User: The target is a chemosensory protein from Obtectomera.

Target sequence: MTENNKYLGNIGVLPETLATACGRCNPKQKTIVRKLLLGIRSKSEPRFLELLDKYNPDRSNRDALYAFLVTGA

Starting nanobody, numbered sequentially along the chain: QVQLVESGGGLVQAGGSLRLSCAASGFIFNVVARRWYRQAPGKEREWVAAIDVKTGTTYYADSVKGRFTISRDNAKNTVYLQMNSLKPEDTAVYYCNVLVVPSFGDLETYWGQGTQVTVSA

A model of the two together, with the target as the first chain:
Amino acid sequence: MTENNKYLGNIGVLPETLATACGRCNPKQKTIVRKLLLGIRSKSEPRFLELLDKYNPDRSNRDALYAFLVTGA
Amino acid sequence: QVQLVESGGGLVQAGGSLRLSCAASGFIFNVVARRWYRQAPGKEREWVAAIDVKTGTTYYADSVKGRFTISRDNAKNTVYLQMNSLKPEDTAVYYCNVLVVPSFGDLETYWGQGTQVTVSA
């Protein structure tokens, strides 16, 4: 499996993904985004929180983002 | 290996309550969430509730919000699902699972064997 192609294809959509809780993601994108974001949080919660503050500073979709990551829904 | 054992299911009349338990044992690293799903006959398994292990925040499907409560006892490595105001449409096999970020590879999930909940009219 070519992990590099997945990451390169999705770099430009990360701000929208965080702002919408992956609201426009297809199933493959959801899998990639969950793996990426949960991996970041697992390795460094401070870095994960910085990422959220950068792309979701008003916290308008924070609950939906956590629900998306945690529930698998 | 994580092992999950659900218990507390049974037959109850509509309007009644049940409390499900999910005891986890074994070696558990990088647990993200403990979750409840259910599967009614002839339907797909659906998510019901979750608790984020890091933050303790709880989440519920719209169909159970206000009636079900997920909680945990970390000393017993156990999560609970308190189900109140039960309806016949809550009849299903209830499964707990664990969402894990492994050191290598994709996200992993581990499932219990399930416990039957039957709600009679």
């Amino acid at each position: 499996m070519t992990e590099n192609n997945k990451y390169l294809g999705n770099i430009g959509v990360l701000p929208e993904t965080l702002a919408t809780a992956c609201g426009r993601c297809n199933p493959k994108q959801k899998t990639i985004v969950r793996k990426l974001l949960l991996g970041i949080r697992s390795k460094s919660e401070p870095r994960f929180l910085e990422l959220l503050d950068k792309y979701n500073p008003d916290r308008s979709n924070r609950d939906a983002l956590y629900a998306f990551l945690v529930t698998g829904a | 290996q994580v092992q999950l054992v659900e218990s507390g299911g049974g037959l109850v009349q509509a309007g009644g309550s049940l409390r499900l338990s999910c005891a986890a044992s074994g070696f558990i690293f990088n647990v993200v969430a403990r979750r409840w799903y259910r599967q009614a006959p002839g339907k797909e398994r659906e998510w019901v509730a979750a608790i984020d292990v890091k933050t303790g925040t709880t989440y519920y499907a719209d169909s159970v919000k206000g009636r079900f409560t997920i909680s945990r006892d970390n000393a017993k490595n156990t999560v609970y699902l308190q189900m109140n105001s039960l309806k016949p449409e809550d009849t299903a096999v209830y499964y707990c699972n664990v969402l894990v970020v492994p050191s290598f590879g994709d996200l992993e999930t581990y499932w219990g064997q399930g416990t039957q909940v039957t709600v009679s009219a």

Reply: Every structure and change in binding here is a prediction, not a measurement.

User: The binder's Gly105, in CDR3, grazes the target's Lys35. With serine in its place, is the design predicted to bind more or less avidly?

Reply: About equally, so the starting design remains the template. Serine brushes the target's Lys35 and Gly39. The binder's Phe104 gains contact with the target's Gly39 and Ile40, while its Asp106 loses a salt bridge to Lys35, and these changes may cancel.

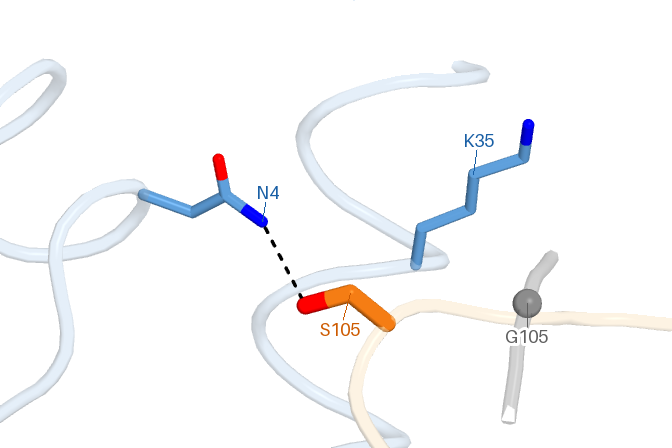
Serine in place of Gly105 near the target's Asn4 and Lys35, the old binder overlaid on the new pose, with old side chains gray, new ones orange and target residues blue. Only one of the repeated predictions is pictured each time, with dashes for its possible hydrogen bonds; the text counts only contacts that most of the models share.

User: The binder's Leu107, in CDR3, rests against the target's Arg34, Lys35 and Leu38. What would you anticipate from tryptophan there?

Reply: A decline in predicted binding. Tryptophan keeps Lys35 and Leu38 but loses Arg34, and the binder's Arg35 loses its hydrogen bond to the backbone of the target's Thr71. The larger ring probably fits this helix less well.

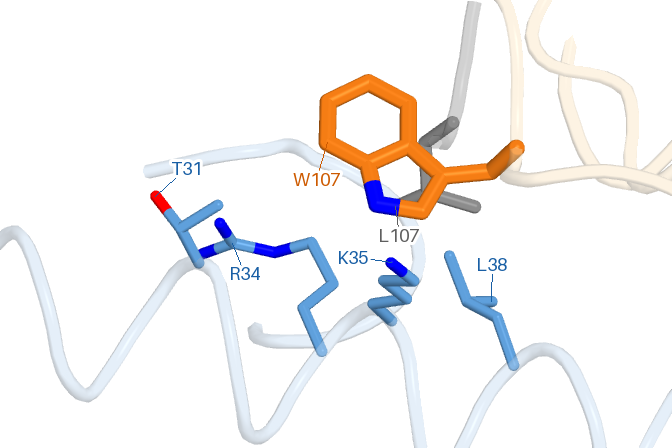
Tryptophan in place of Leu107, with the target's Thr31, Arg34, Lys35 and Leu38.

User: In the binder's CDR2, Asp52 forms a salt bridge with the target's Arg41 and touches Val70, while Thr55 has no steady contact. Does serine in place of both make it less sticky?

Reply: Yes, it is predicted to be less sticky, and no reliable pose emerges. Losing the charge that pairs with Arg41 is a plausible cause, though the two edits can't be separated.

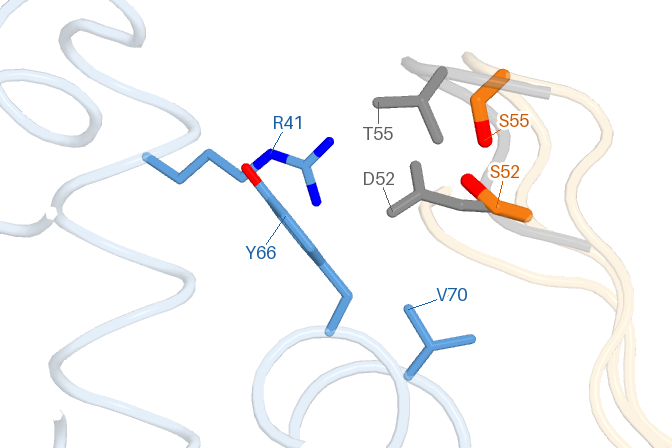
Serines in place of Asp52 and Thr55, with the target's Arg41, Tyr66 and Val70.

User: The binder's Val32, in CDR1, contacts the target's Leu38. Would skipping proline there mean missing a better binder?

Reply: No, predicted binding is about the same, and the template stands. Proline still meets Leu38, so either small nonpolar residue seems to serve. Elsewhere, the binder's Trp47 gains the target's Gly72, but two hydrogen bonds to the target's backbone disappear, and the binder's Lys54 leaves the target's Glu45 and sits near the like-charged Arg41.

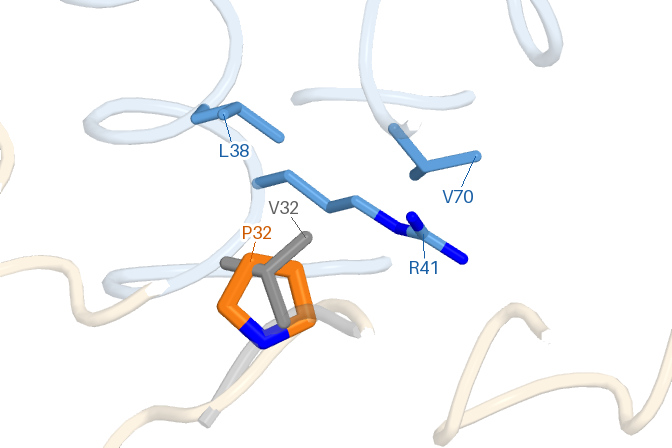
Proline in place of Val32, with the target's Leu38, Arg41 and Val70.

User: The binder's Tyr59, in CDR2, lies across the target's Tyr66, Ala67, Val70 and Thr71. Does lysine in its place improve affinity?

Reply: No, predicted affinity drops sharply, and the model can't place the binder with confidence. This largely nonpolar patch probably needs a broad ring, which a thin, charged chain can't replace.

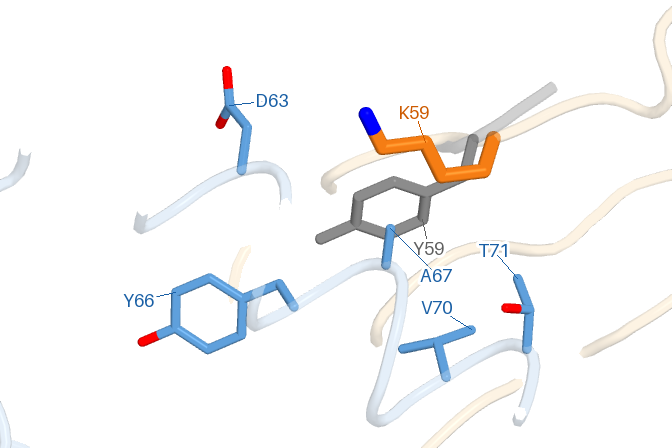
Lysine in place of Tyr59, with the target's Asp63, Tyr66, Ala67, Val70 and Thr71.

User: Take glutamine in place of that same Tyr59, plus asparagine in place of CDR3's Leu99, which touches the target's Val70. More avid or less?

Reply: Far less avid, by prediction, with no dependable pose. Both edits put polar amides where the binder covered Val70, so lost hydrophobic contact is likely, though either could be responsible.

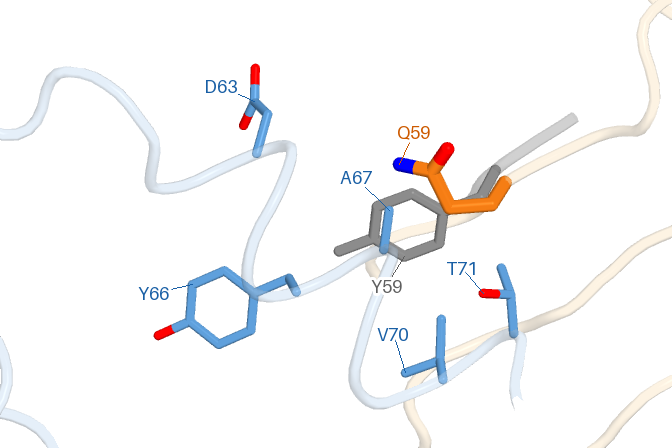
Glutamine in place of Tyr59, with the target's Asp63, Tyr66, Ala67, Val70 and Thr71.

User: The binder's Val31, in CDR1, has no steady contact, and its Lys54, in CDR2, lies against the target's Arg41 and Glu45. What do you expect from proline in place of Val31 and methionine in place of Lys54?

Reply: A predicted improvement, and this becomes the template. Methionine keeps both contacts without putting a positive charge beside Arg41, which may help. Proline makes no steady contact but could stiffen its loop, so the credit is unresolved. The gain comes although the binder's Arg35 loses hold of the target's Thr71 and nears the like-charged Arg34.

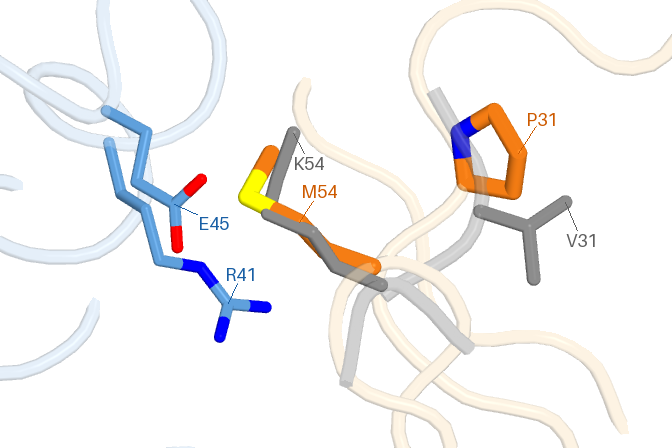
Methionine in place of Lys54 and proline in place of Val31, with the target's Arg41 and Glu45.

User: The binder's Ala50, in CDR2, now just brushes the target's Val70 and Thr71, and Asp52 still pairs with the target's Arg41. Is it less sticky with serine in place of Ala50 and leucine in place of Asp52?

Reply: Yes, far less in the prediction, and the pose is uncertain. Leucine can't form the salt bridge, and serine adds polarity beside Val70. Either might hurt.

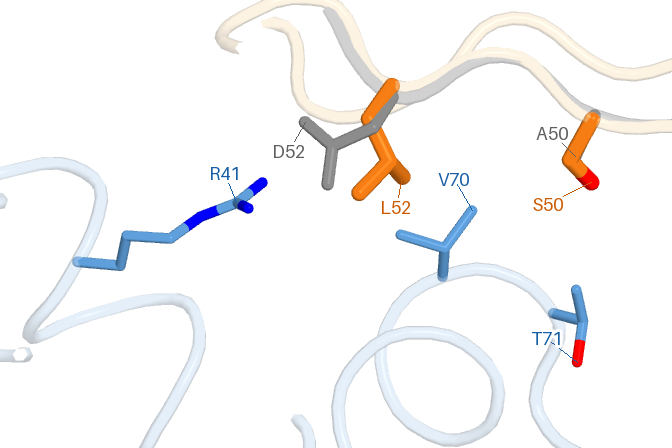
Leucine in place of Asp52 and serine in place of Ala50, overlaid on the earlier pose, with the target's Arg41, Val70 and Thr71.

User: Consider tyrosine in place of that Asp52, with proline in place of the binder's Gly105, whose backbone now hydrogen-bonds to the target's Lys35. Does this design belong on a shortlist?

Reply: No, predicted binding falls steeply, with no trustworthy pose. Tyrosine removes the charge facing Arg41, and proline restricts the CDR3 backbone, so both polar links may suffer.

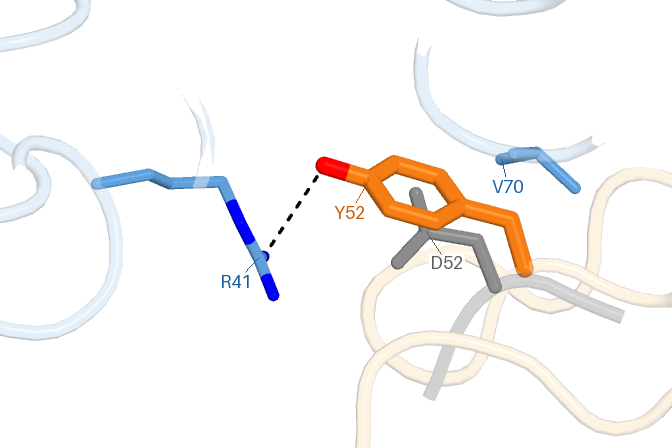
Tyrosine in place of Asp52, with the target's Arg41 and Val70.

User: The binder's Met54 touches the target's Arg41 and Glu45, while Thr109, in CDR3, has no steady contact. Does affinity improve with lysine in place of Met54 and aspartate in place of Thr109?

Reply: No, predicted affinity drops. Lysine keeps Arg41 but loses Glu45, and aspartate finds no steady partner. That fits a preference for a neutral chain beside Arg41, although the aspartate may contribute.

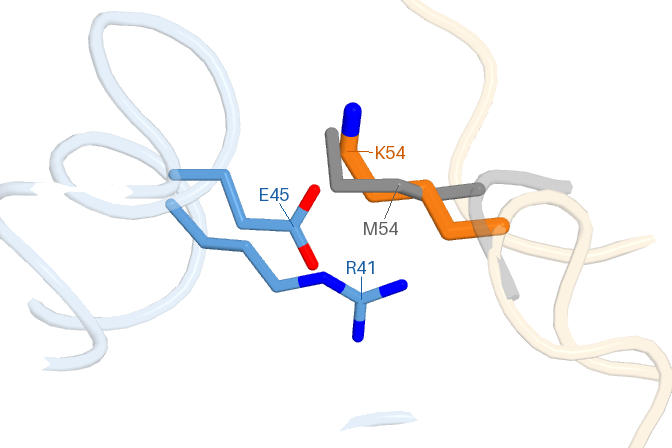
Lysine in place of Met54, with the target's Arg41 and Glu45.

User: The binder's Val101, in CDR3, contacts the target's Leu38, and Tyr59 still covers the patch around the target's Val70. How avid is a design with glutamate in place of Tyr59 and histidine in place of Val101?

Reply: It is predicted to be far less avid, and no convincing pose appears. Both edits bring polar groups to nonpolar surfaces. Losing the tyrosine ring might be enough, so this says little about histidine.

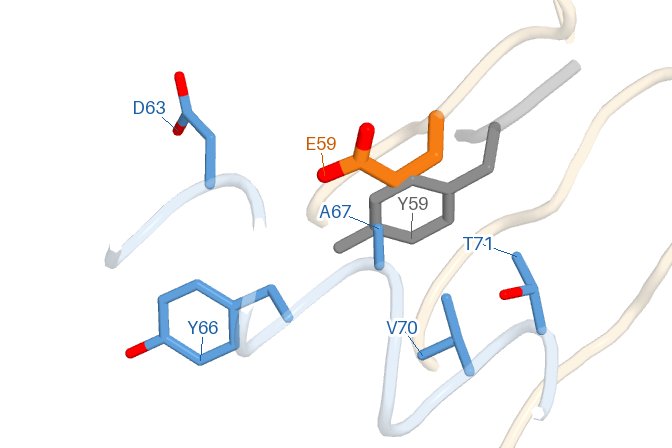
Glutamate in place of Tyr59, with the target's Asp63, Tyr66, Ala67, Val70 and Thr71.

User: The binder's Ala33, in CDR1, lightly touches the target's Val70. What outcome would you anticipate for arginine there?

Reply: A large predicted decline, leaving the pose unresolved. There is probably too little room beside Val70 for a long, charged side chain.

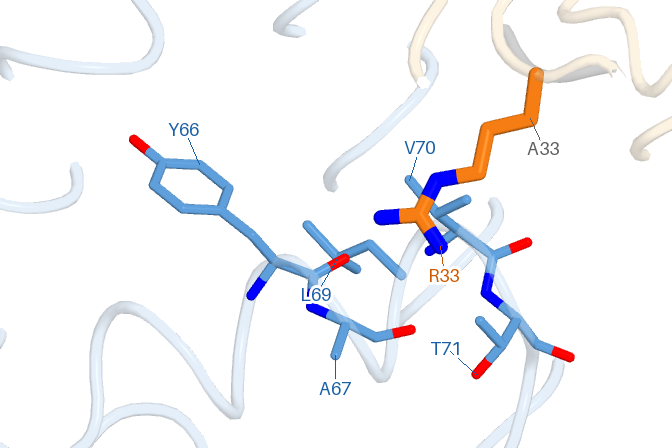
Arginine in place of Ala33, overlaid on the earlier pose, with the target's Tyr66, Ala67, Leu69, Val70 and Thr71.

User: The binder's Tyr59 covers the target's Val70 patch, and Leu107 meets the target's Arg34, Lys35 and Leu38. Does stickiness change with arginine in place of Tyr59 and glycine in place of Leu107?

Reply: Yes, the binder is predicted to be much less sticky and has no clear placement. The edits strip hydrophobic cover from two separate patches, and their shares of the loss are unknown.

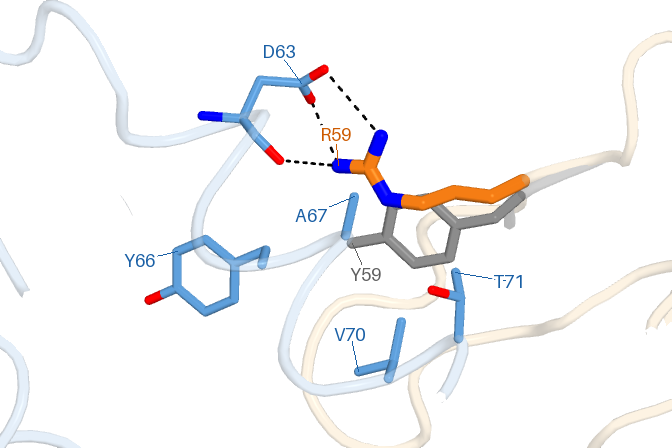
Arginine in place of Tyr59, with the target's Asp63, Tyr66, Ala67, Val70 and Thr71.

User: The binder's Arg35, in CDR1, hydrogen-bonds to the backbone of the target's Val70 and sits near the target's Arg34. Would omitting a design with proline in place of Arg35 and glycine in place of Leu107 mean missing a better binder?

Reply: No, predicted binding is far weaker. Neither new residue holds a steady contact, though the binder's Pro102 now meets the target's Lys35. The lost hydrogen bond and leucine packing probably both matter, and proline may distort the binder's strand.

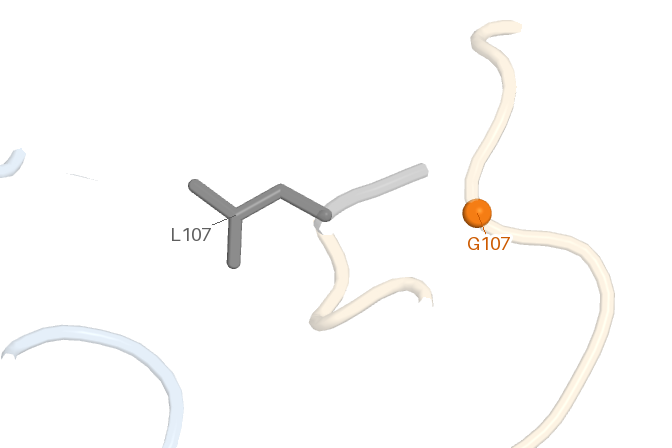
Glycine in place of Leu107, the old binder overlaid on the new pose, with no target residue close enough to draw.

User: Does affinity improve with serine in place of the binder's Ala50, which grazes the target's Val70 and Thr71, and glutamate in place of Asp52, the partner of the target's Arg41?

Reply: No, predicted affinity plunges, and the pose is unreliable. Keeping the negative charge doesn't rescue this pair. Glutamate may be too long, or the serine may be harmful itself.

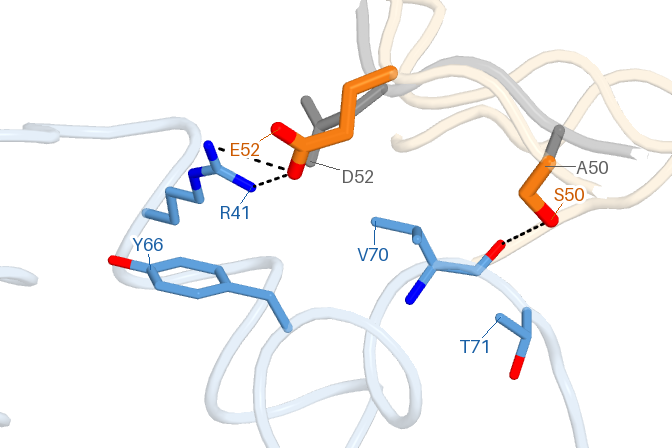
Glutamate in place of Asp52 and serine in place of Ala50, with the target's Arg41, Tyr66, Val70 and Thr71.

User: Back at the binder's Ala33, which brushes the target's Val70, does glutamine bind more or less avidly?

Reply: Far less avidly, as predicted, with no settled pose. Since neutral glutamine fares like arginine, size or polarity is a likelier problem than charge alone.

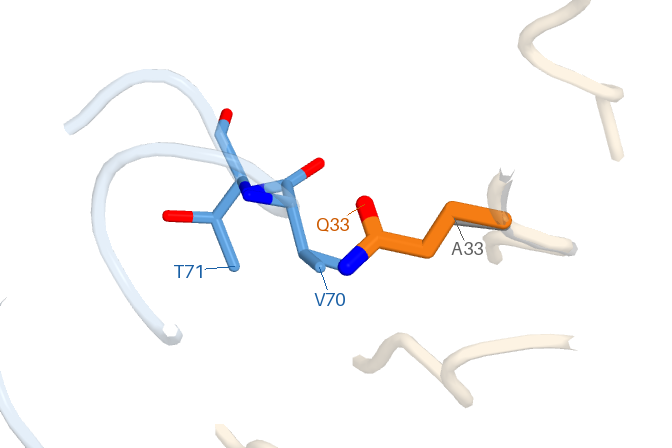
Glutamine in place of Ala33, overlaid on the earlier pose, with the target's Val70 and Thr71.

User: The binder's Pro102, in CDR3, has no steady target contact. What would you expect from alanine there?

Reply: An improvement in predicted binding, making this the template. Alanine has no steady contact either, so the contacts don't explain the gain. It may let the loop settle more comfortably.

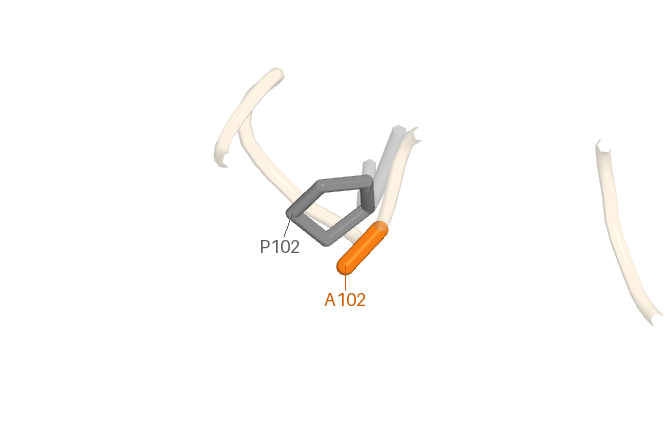
Alanine in place of Pro102, with no target residue close enough to draw.

User: The binder's Val53, in CDR2, has no steady contact, and Leu99 only skims the target's Arg34, Leu38, Leu69 and Val70. Is it less sticky with alanine in place of Val53 and tryptophan in place of Leu99?

Reply: No, it is predicted to be stickier, and it becomes the template. Tryptophan presses against the target's Arg34, Leu38, Val70 and Gly72, plausibly filling space that leucine left open. Alanine makes no steady contact, though its part can't be excluded.

The binder's Arg35 moves away from the target's Arg34 and shifts its hydrogen bond from the backbone of Val70 to that of Thr71. The binder's Trp47 and Ala50 gain the target's Ala73 and Thr71 respectively, while its Ala33 loses Val70.

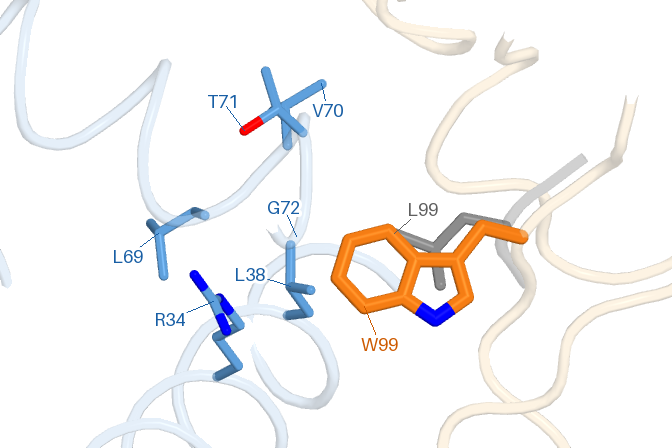
Tryptophan in place of Leu99, with the target's Arg34, Leu38, Leu69, Val70, Thr71 and Gly72.

User: With the binder's Arg35 bonded to the target's Thr71, and Leu107 against the target's Arg34, Lys35 and Leu38, is tyrosine in place of Arg35 plus arginine in place of Leu107 worth keeping?

Reply: No, predicted binding declines greatly, and no credible pose is found. Tyrosine may not reproduce the hydrogen bond, and the new arginine would face two positive residues.

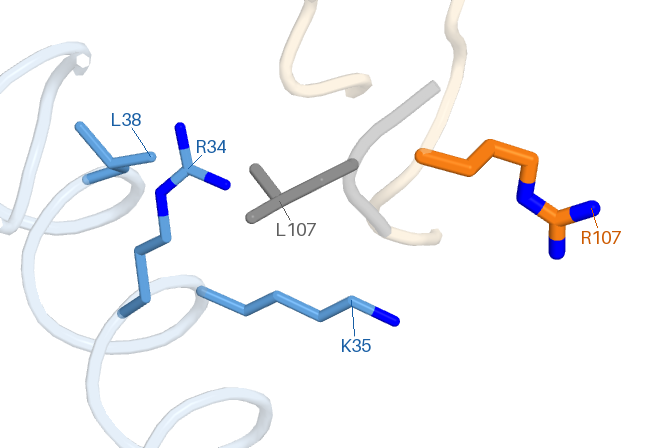
Arginine in place of Leu107, with the target's Arg34, Lys35 and Leu38.

User: Which design comes out best overall?

Reply: The one carrying Pro31, Ala53, Met54, Trp99 and Ala102. It is predicted to bind far better than the start, with a confidently modelled interface.

Final sequence: QVQLVESGGGLVQAGGSLRLSCAASGFIFNPVARRWYRQAPGKEREWVAAIDAMTGTTYYADSVKGRFTISRDNAKNTVYLQMNSLKPEDTAVYYCNVWVVASFGDLETYWGQGTQVTVSA

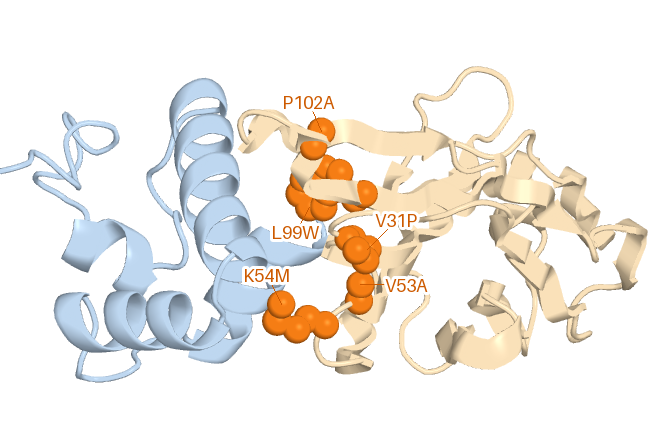
The whole final complex, with the target pale blue, the binder pale orange and side chains that differ from the start as orange spheres.

User: What does this target want from a binder?

Reply: The predictions favor nonpolar cover over the target's Leu38 and Val70. On the binder, that means tyrosine at 59, tryptophan at 99 reaching both residues, leucine at 107, and compact side chains at 32 and 101. The framework's Trp47 and a small Ala50 cover the target's Thr71.

Around that core, they favor the binder's Asp52 paired with the target's Arg41, Asp106 paired with the target's Lys35, and Arg35 bonded to the target's backbone. Neutral methionine appears to suit binder position 54, and alanine beats proline at 102. The preferences at 35, 50, 52, 54, 99 and 101 rest on paired edits, so they are less certain.

The predictions argue against long polar side chains at binder position 33, charged or polar replacements for Tyr59, tryptophan at 107, and probably any loss of Asp52 or added positive charge facing the target's Arg34, Lys35 and Arg41.